# Nanobody replacements against a bacterial DsrE family protein

DsrE family target: MSHKIAIIILADTDTNEGLGRVVNALAAAGEYNKAGDEVRIVFTGTGTKWPTSLEKADHPAHGLYEAARGLVDGACGFCANAFGQTDAMKKYAIKLLTDSGPFMSYRQYTESGYQILIF

Starting nanobody, numbered sequentially along its chain: QVQLQESGGGLVQPGGSLRLSCAASGFTVDDYSMSWVRQAPGEGREWVSFISEDSDYIYYADSVKGRFTIARDNVKNTLYLLMDSLKSDDTAVYYCAKSPKNQGPGGAEYWGQGTQVTVSS

In silico complex, binder last:
Amino acid sequence: MSHKIAIIILADTDTNEGLGRVVNALAAAGEYNKAGDEVRIVFTGTGTKWPTSLEKADHPAHGLYEAARGLVDGACGFCANAFGQTDAMKKYAIKLLTDSGPFMSYRQYTESGYQILIF
Amino acid sequence: QVQLQESGGGLVQPGGSLRLSCAASGFTVDDYSMSWVRQAPGEGREWVSFISEDSDYIYYADSVKGRFTIARDNVKNTLYLLMDSLKSDDTAVYYCAKSPKNQGPGGAEYWGQGTQVTVSS
Repeated sequence: MSHKIAIIILADTDTNEGLGRVVNALAAAGEYNKAGDEVRIVFTGTGTKWPTSLEKADHPAHGLYEAARGLVDGACGFCANAFGQTDAMKKYAIKLLTDSGPFMSYRQYTESGYQILIF
Repeated sequence: QVQLQESGGGLVQPGGSLRLSCAASGFTVDDYSMSWVRQAPGEGREWVSFISEDSDYIYYADSVKGRFTIARDNVKNTLYLLMDSLKSDDTAVYYCAKSPKNQGPGGAEYWGQGTQVTVSS
């Protein structure tokens, strides 16, 4: 039976821990997708900063991101605004999610049968 | 009823060209994120290209950049994938996919039946 996985990326861009978290998130997304599972990726909190970095061809996780790019659902609208990322979201066609007031909705994913993994 | 009908696949030699079409009904293609996704036997899905609502952003996988072009014709309500310089690694079933309003390609909800592209000498 296939799985439904929502991968939520919260980690900031300015530490080795943040890099490790985003790499693991993208690797997990790839693993589930290769297995035929339903995978969606959401950027929220400081994680909304990642697309700008990951789109750069010389970023060490660029290849992982390009492979997972089609799995991206969106970014939390409140958080993208709070961290100055709304122009980047538009530039890279990442939808601003506001299904829970100004925030993305976690409940929307669990109600749709997704398991949530947070990075 | 939302429907997506792919066509234009076939057998082609390396270096050849194909144009895939996805005729849509039940919605306007410009209002949604639309994707071309391919899958070789036993492998996961690869988003080959997608185009955002109102064509604000166009994505190509690194494996196809410079060779493939996504386009839509709002008069015919049709999505296209123009494929040039085809390689054997491009052999796959190609699917057209539609995302819900305000969702990116990862939220794809409707898929066509697929069209086979085979690149073989």

All structures and binding effects described here are computed predictions, not laboratory measurements.

## p.Gln103Asn + p.Gly107Trp

In the binder's CDR3 loop, Gln103 grazes target Arg40, Asp73, Lys95 and Gln108, while the Gly107 backbone hydrogen-bonds to Asp73. What follows from shortening the first and enlarging the second?

The predicted effect is negative, so the starting design remains the running best. The candidate has no reliable placement on the target, leaving the cause open.

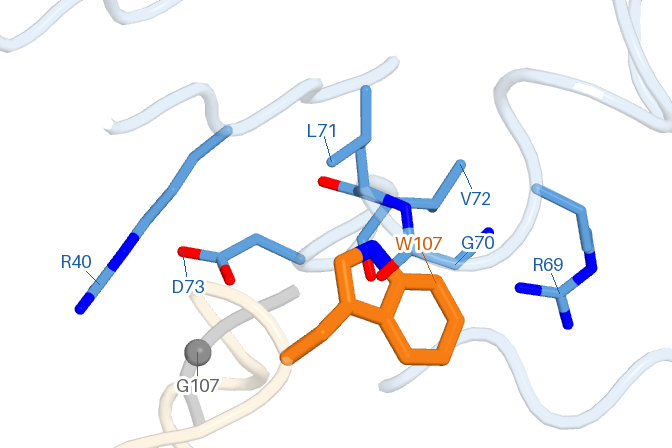
p.Gly107Trp laid onto the earlier pose, with the old residue gray, the new one orange, and target Arg40 and Arg69 to Asp73 blue. Here and below, any dashes link polar atoms that lie close in one sampled model; the text counts only contacts that most of the models share.

## p.Ser52Gly + p.Gln103Arg

Binder Ser52, in CDR2, only brushes target Ala93. What if it becomes glycine and the loosely engaged Gln103 becomes arginine?

Predicted binding is improved, and both replacements are carried forward. Arg103 forms salt bridges with target Asp73 and Asp99, lies against Leu97, and hydrogen-bonds to Gln108 and Tyr109. Gly52 has no lasting contact. Elsewhere, binder Glu43 gains a salt bridge to target Lys34, while binder Lys65 loses one to target Glu66. A long cation reaching an acidic patch plausibly explains the gain, although neither replacement is tested alone.

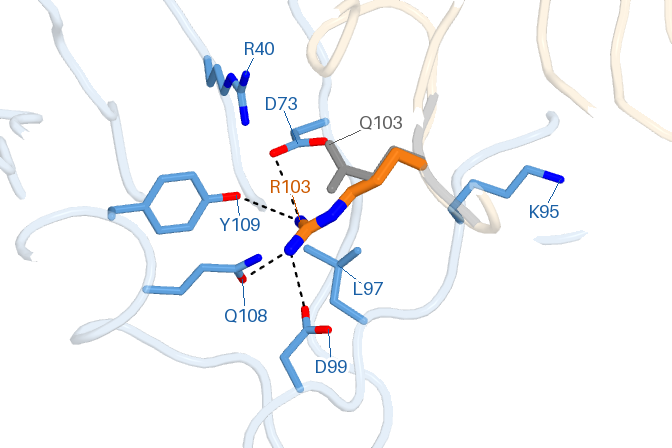
p.Gln103Arg among target Asp73, Leu97, Asp99, Gln108 and Tyr109.

## p.Pro105Gln + p.Gly106Asp

In CDR3, Pro105 rests on target Gly70. Binder Gly106 uses its backbone to hydrogen-bond with target Arg40 and the backbones of Gly70 and Val72. How do polar side chains fare here?

The modelled interaction gets much weaker, and no dependable complex emerges. Exchanging rigid proline and flexible glycine may alter the loop shape that aligns those bonds.

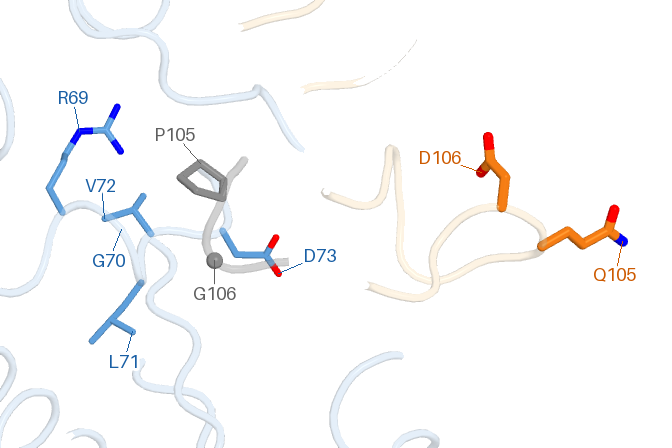
p.Pro105Gln + p.Gly106Asp laid onto the earlier pose beside target Arg69 to Asp73.

## p.Gly106Ile

What happens when the only change is isoleucine at binder Gly106, the backbone partner of target Gly70 and Val72?

This is expected to reduce affinity sharply, and the binder's position becomes uncertain. Here the loss traces to one residue. Glycine has no side chain, so it probably permits a closeness between backbones that branched isoleucine obstructs.

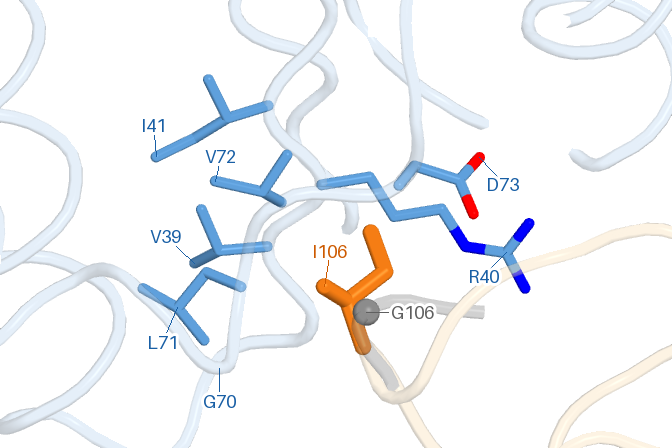
p.Gly106Ile with target Val39 to Ile41 and Gly70 to Asp73.

## p.Gly106Phe + p.Gly107Trp

Beside the hydrogen-bonded Gly106, binder Gly107 now only skims target Arg40 and Asp73. What do aromatic rings at both positions do?

Predicted binding is greatly reduced, with no trustworthy arrangement to inspect. Rings need room, and this stretch of loop probably lies too near the target to provide it.

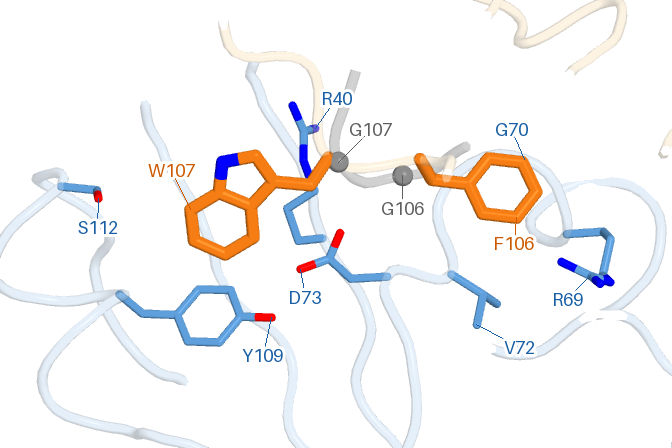
p.Gly106Phe + p.Gly107Trp near target Arg40, Gly70, Val72, Asp73 and Tyr109.

## p.Arg103Asn + p.Gly106Leu

Binder Arg103 pairs with target Asp73 and Asp99, while Gly106 bonds to the target backbone. How do asparagine and leucine compare?

The predicted effect is strongly negative, and the complex is left unresolved. Short, neutral asparagine cannot form salt bridges, and leucine may crowd the backbone contact, so both could contribute.

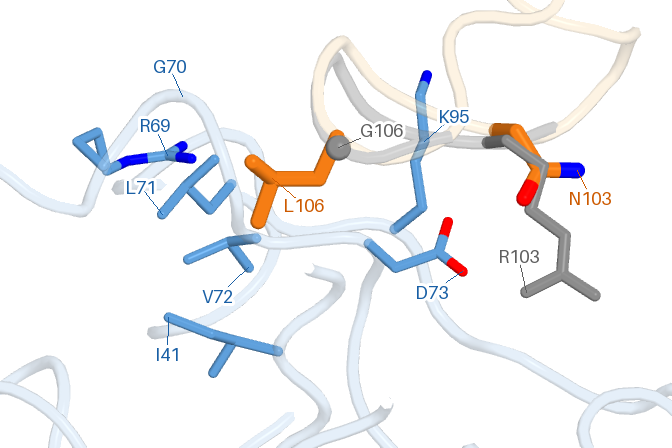
p.Arg103Asn + p.Gly106Leu laid onto the earlier pose near target Ile41, Arg69 to Asp73 and Lys95.

## p.Phe50Trp + p.Asn102Trp

CDR2 Phe50 leans against target Arg69, and CDR3 Asn102 lightly meets target Lys95 and Leu97. What if each becomes tryptophan?

The modelled interaction gets far weaker. The larger ring may not fit beside Arg69, but without a credible placement neither replacement can be singled out.

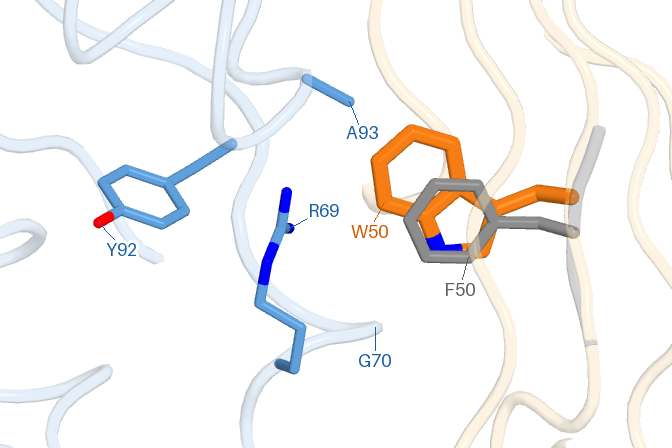
p.Phe50Trp with target Arg69, Gly70, Tyr92 and Ala93.

## p.Tyr59Gln + p.Pro105Leu

CDR2 Tyr59 hydrogen-bonds to target Glu66 and lies along Arg69, while binder Pro105 covers target Gly70. What comes of trading both rings for open chains?

The pair is expected to reduce affinity substantially, and no clear binding mode appears. Glutamine lacks tyrosine's flat face and leucine lacks proline's backbone restraint; either loss might matter.

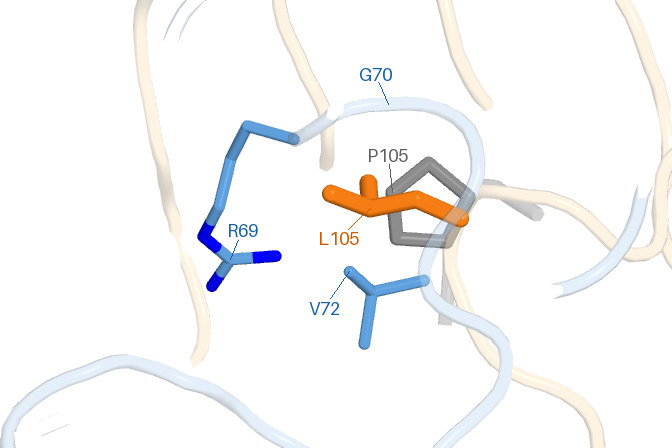
p.Pro105Leu beside target Arg69, Gly70 and Val72.

## p.Phe50Gln + p.Gly106Glu

Binder Phe50 contacts target Arg69, and binder Gly106 bonds to target Arg40, Gly70 and Val72. How does a candidate with glutamine and glutamate fare?

Predicted binding is severely reduced, and the new contacts cannot be read reliably. Glutamate could in principle attract Arg40, but the isoleucine result suggests that space is the constraint. Removing the aromatic ring may add to the cost.

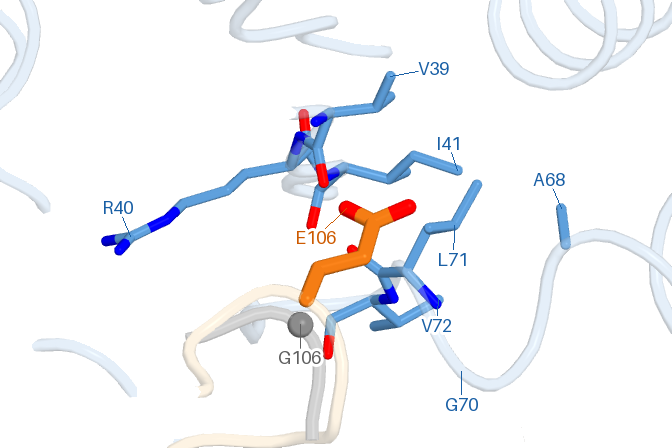
p.Gly106Glu laid onto the earlier pose among target Val39 to Ile41 and Gly70 to Val72.

## p.Asn102Trp + p.Arg103Leu

Binder Asn102 and Arg103 both border target Leu97, with the arginine also bridging Asp73 and Asp99. What if both turn hydrophobic?

A large negative effect is predicted, with no settled geometry. Leucine cannot pair with the aspartates, and any added nonpolar contact apparently fails to compensate.

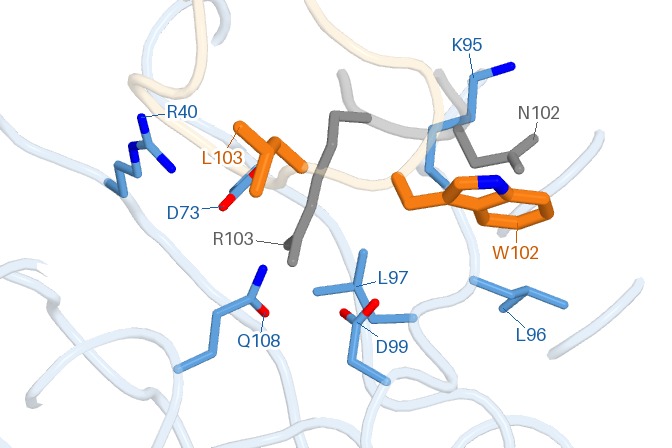
p.Asn102Trp + p.Arg103Leu laid onto the earlier pose near target Asp73, Lys95, Leu97 and Asp99.

## p.Tyr57Asp + p.Pro100Ala

CDR2 Tyr57 sits against target Tyr92 and Ala93, whereas CDR3 Pro100 has no persistent partner on the target. What do aspartate and alanine bring?

The modelled interaction gets stronger, and this candidate becomes the running best. Asp57 gives up Tyr92, keeps Ala93 and adds a salt bridge to target Lys95. Ala100 makes no steady contact. An acid likely suits this lysine-bearing edge of the target, though alanine could also help by changing the loop's flexibility.

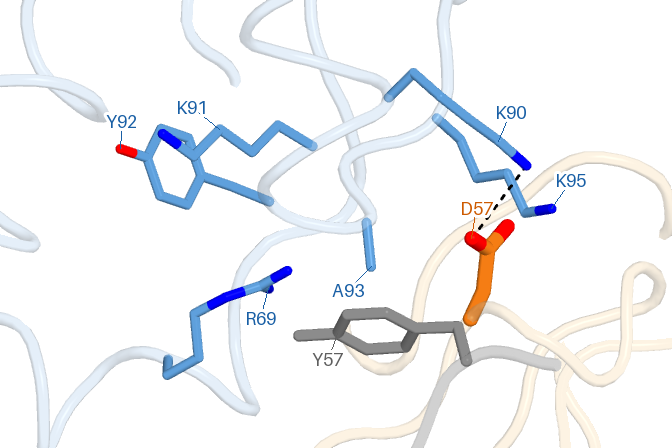
p.Tyr57Asp with target Lys90 to Ala93 and Lys95.

## p.Asn102Gly + p.Pro105Met

Binder Asn102 grazes target Lys95 and Leu97, and binder Pro105 rests on target Gly70. What results from glycine at the first site and methionine at the second?

Predicted binding is reduced. Gly102 keeps the faint contacts, and Met105 reaches target Arg69 as well as Gly70. However, binder Phe50 shifts from target Arg69 to Ala93, binder Arg45 loses hydrogen bonds to target Asn33 and Asp37, and binder Arg103 nears the like-charged target Arg40. The added local contact seems to come at the expense of the wider fit.

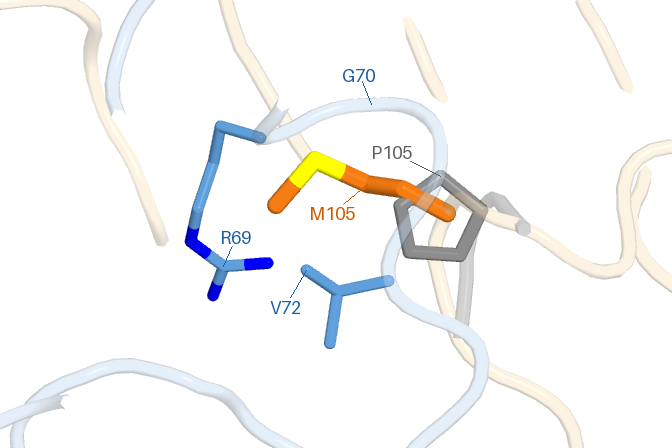
p.Pro105Met beside target Arg69, Gly70 and Val72.

## p.Glu109Asp

Binder Glu109, in CDR3, makes no sustained contact with the target. Does shortening it by one methylene group matter?

The replacement is expected to enhance affinity and joins the running best. Asp109 has no steady target partner either, so the contacts do not explain the gain.

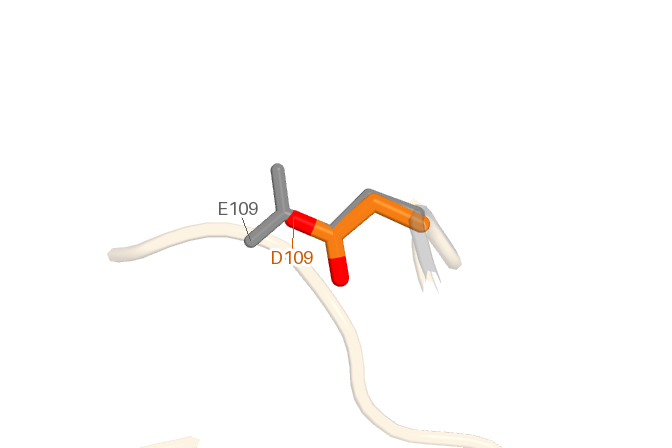
p.Glu109Asp, with no target residue close enough to draw.

## p.Asp54Tyr + p.Gly106Glu

CDR2 Asp54 forms a salt bridge with target Lys90, and binder Gly106 still bonds to the target backbone. What if the first site loses an acid and the second gains one?

The predicted effect is heavily negative, and the binder finds no convincing position. Tyrosine cannot keep the salt bridge, and glutamate probably crowds the backbone contact.

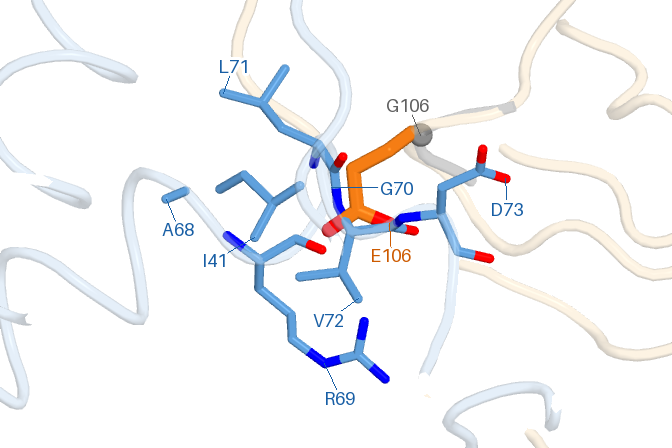
p.Gly106Glu laid onto the earlier pose near target Ile41 and Ala68 to Asp73.

## p.Asp54Gln + p.Arg103Lys

Binder Asp54 pairs with target Lys90, and binder Arg103 with target Asp73 and Asp99. What happens when one turns neutral and the other becomes a different cation?

The modelled interaction gets much weaker. Gln54 loses Lys90, while Lys103 retains target Leu97, Asp99 and Gln108 but lets go of Asp73. Arginine's broad, forked tip may span the aspartates in a way lysine cannot, although the lost bridge at position 54 could matter as much.

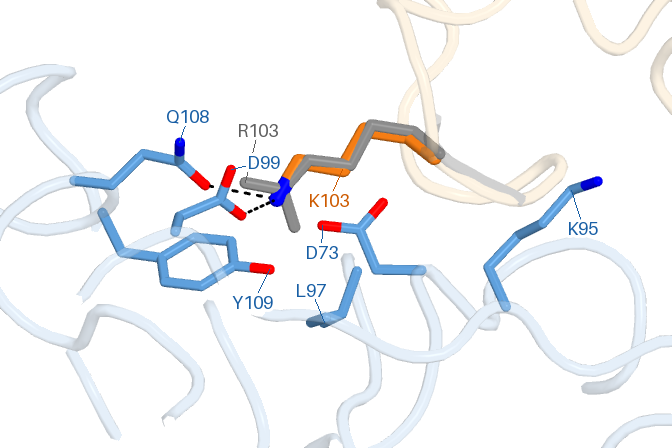
p.Arg103Lys among target Asp73, Leu97, Asp99 and Gln108.

## p.Pro105Gly + p.Gly106Ala

Binder Pro105 and Gly106 both meet target Gly70, and the glycine also bonds to Arg40 and Val72. How do very small replacements fare?

Predicted binding is greatly reduced. Gly105 scarcely reaches Gly70. Ala106 keeps the Gly70 bond and presses against target Leu71, Val72 and Asp73, but the hydrogen bonds to Arg40 and Val72 disappear. Binder Tyr59 also loses its bond to target Glu66. Even a methyl group may disturb the backbone pairing, while removing proline may loosen the loop.

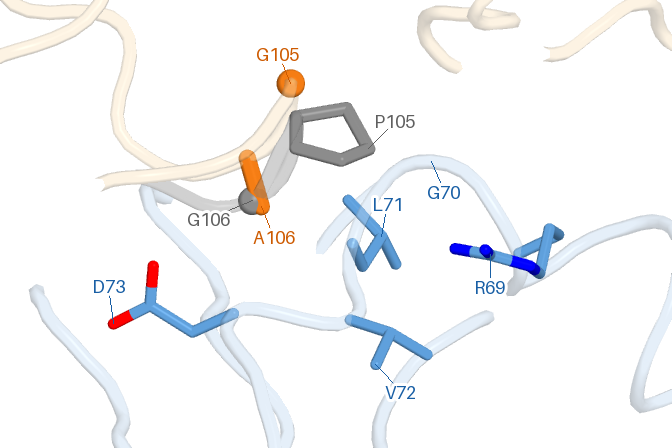
p.Pro105Gly + p.Gly106Ala beside target Arg69 to Asp73.

## p.Phe50Pro + p.Gly106Ser

Binder Phe50 lies against target Arg69, and binder Gly106 against the target backbone. What do proline and serine do in their places?

They are expected to reduce affinity steeply, and no reliable complex is modelled. Proline removes the aromatic surface and may distort its strand, while even serine may be too large at position 106.

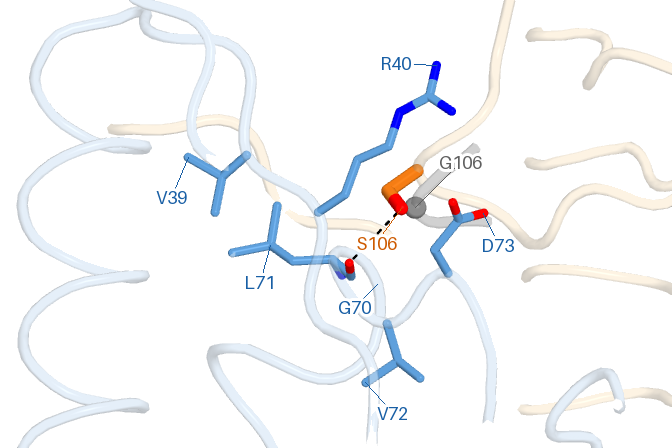
p.Gly106Ser with target Val39, Arg40 and Gly70 to Asp73.

## What this target wants from a binder

The best design overall: QVQLQESGGGLVQPGGSLRLSCAASGFTVDDYSMSWVRQAPGEGREWVSFIGEDSDDIYYADSVKGRFTIARDNVKNTLYLLMDSLKSDDTAVYYCAKSAKNRGPGGADYWGQGTQVTVSS

It carries p.Ser52Gly + p.Tyr57Asp + p.Pro100Ala + p.Gln103Arg + p.Glu109Asp. Its interface is confidently modelled, and predicted binding is greatly improved over the start.

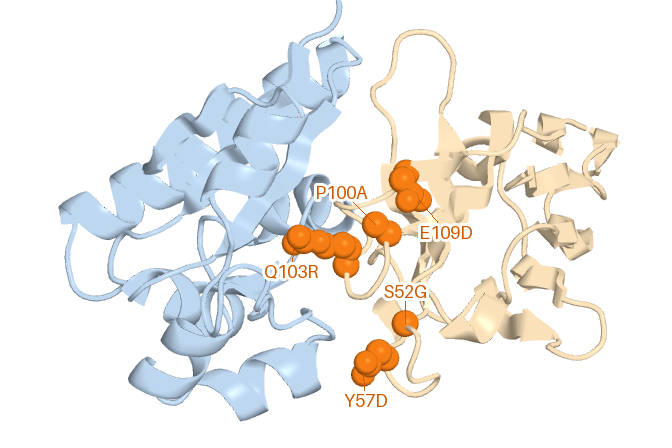
The final complex, with the target pale blue, the binder pale orange and side chains that differ from the start as orange spheres.

The predictions favor a CDR3 that meets the target backbone to backbone. Binder Gly104 bonds to target Asp73, Pro105 rests on Gly70, and Gly106 bonds to Gly70, Val72 and Arg40. Beside this stretch, they favor arginine at 103, reaching target Asp73 and Asp99.

In CDR2, the favored pattern is acids facing lysines, with binder Glu53 at target Lys95, and Asp54 and Asp57 at Lys90 in the final model. The binder's aromatic Phe50 and Tyr59 lie against target Arg69. From the framework, Trp47 covers target Gly70 and Leu71, Arg45 hydrogen-bonds to Asn33 and Asp37, and Asp62 to His62. Aspartate is also favored at binder position 109, for reasons unknown.

Above all, the predictions argue against a side chain at binder position 106: every candidate with one fares far worse, though only isoleucine is tested alone. On the evidence of paired replacements, they also discourage giving up Phe50, Asp54, Arg103 or Pro105.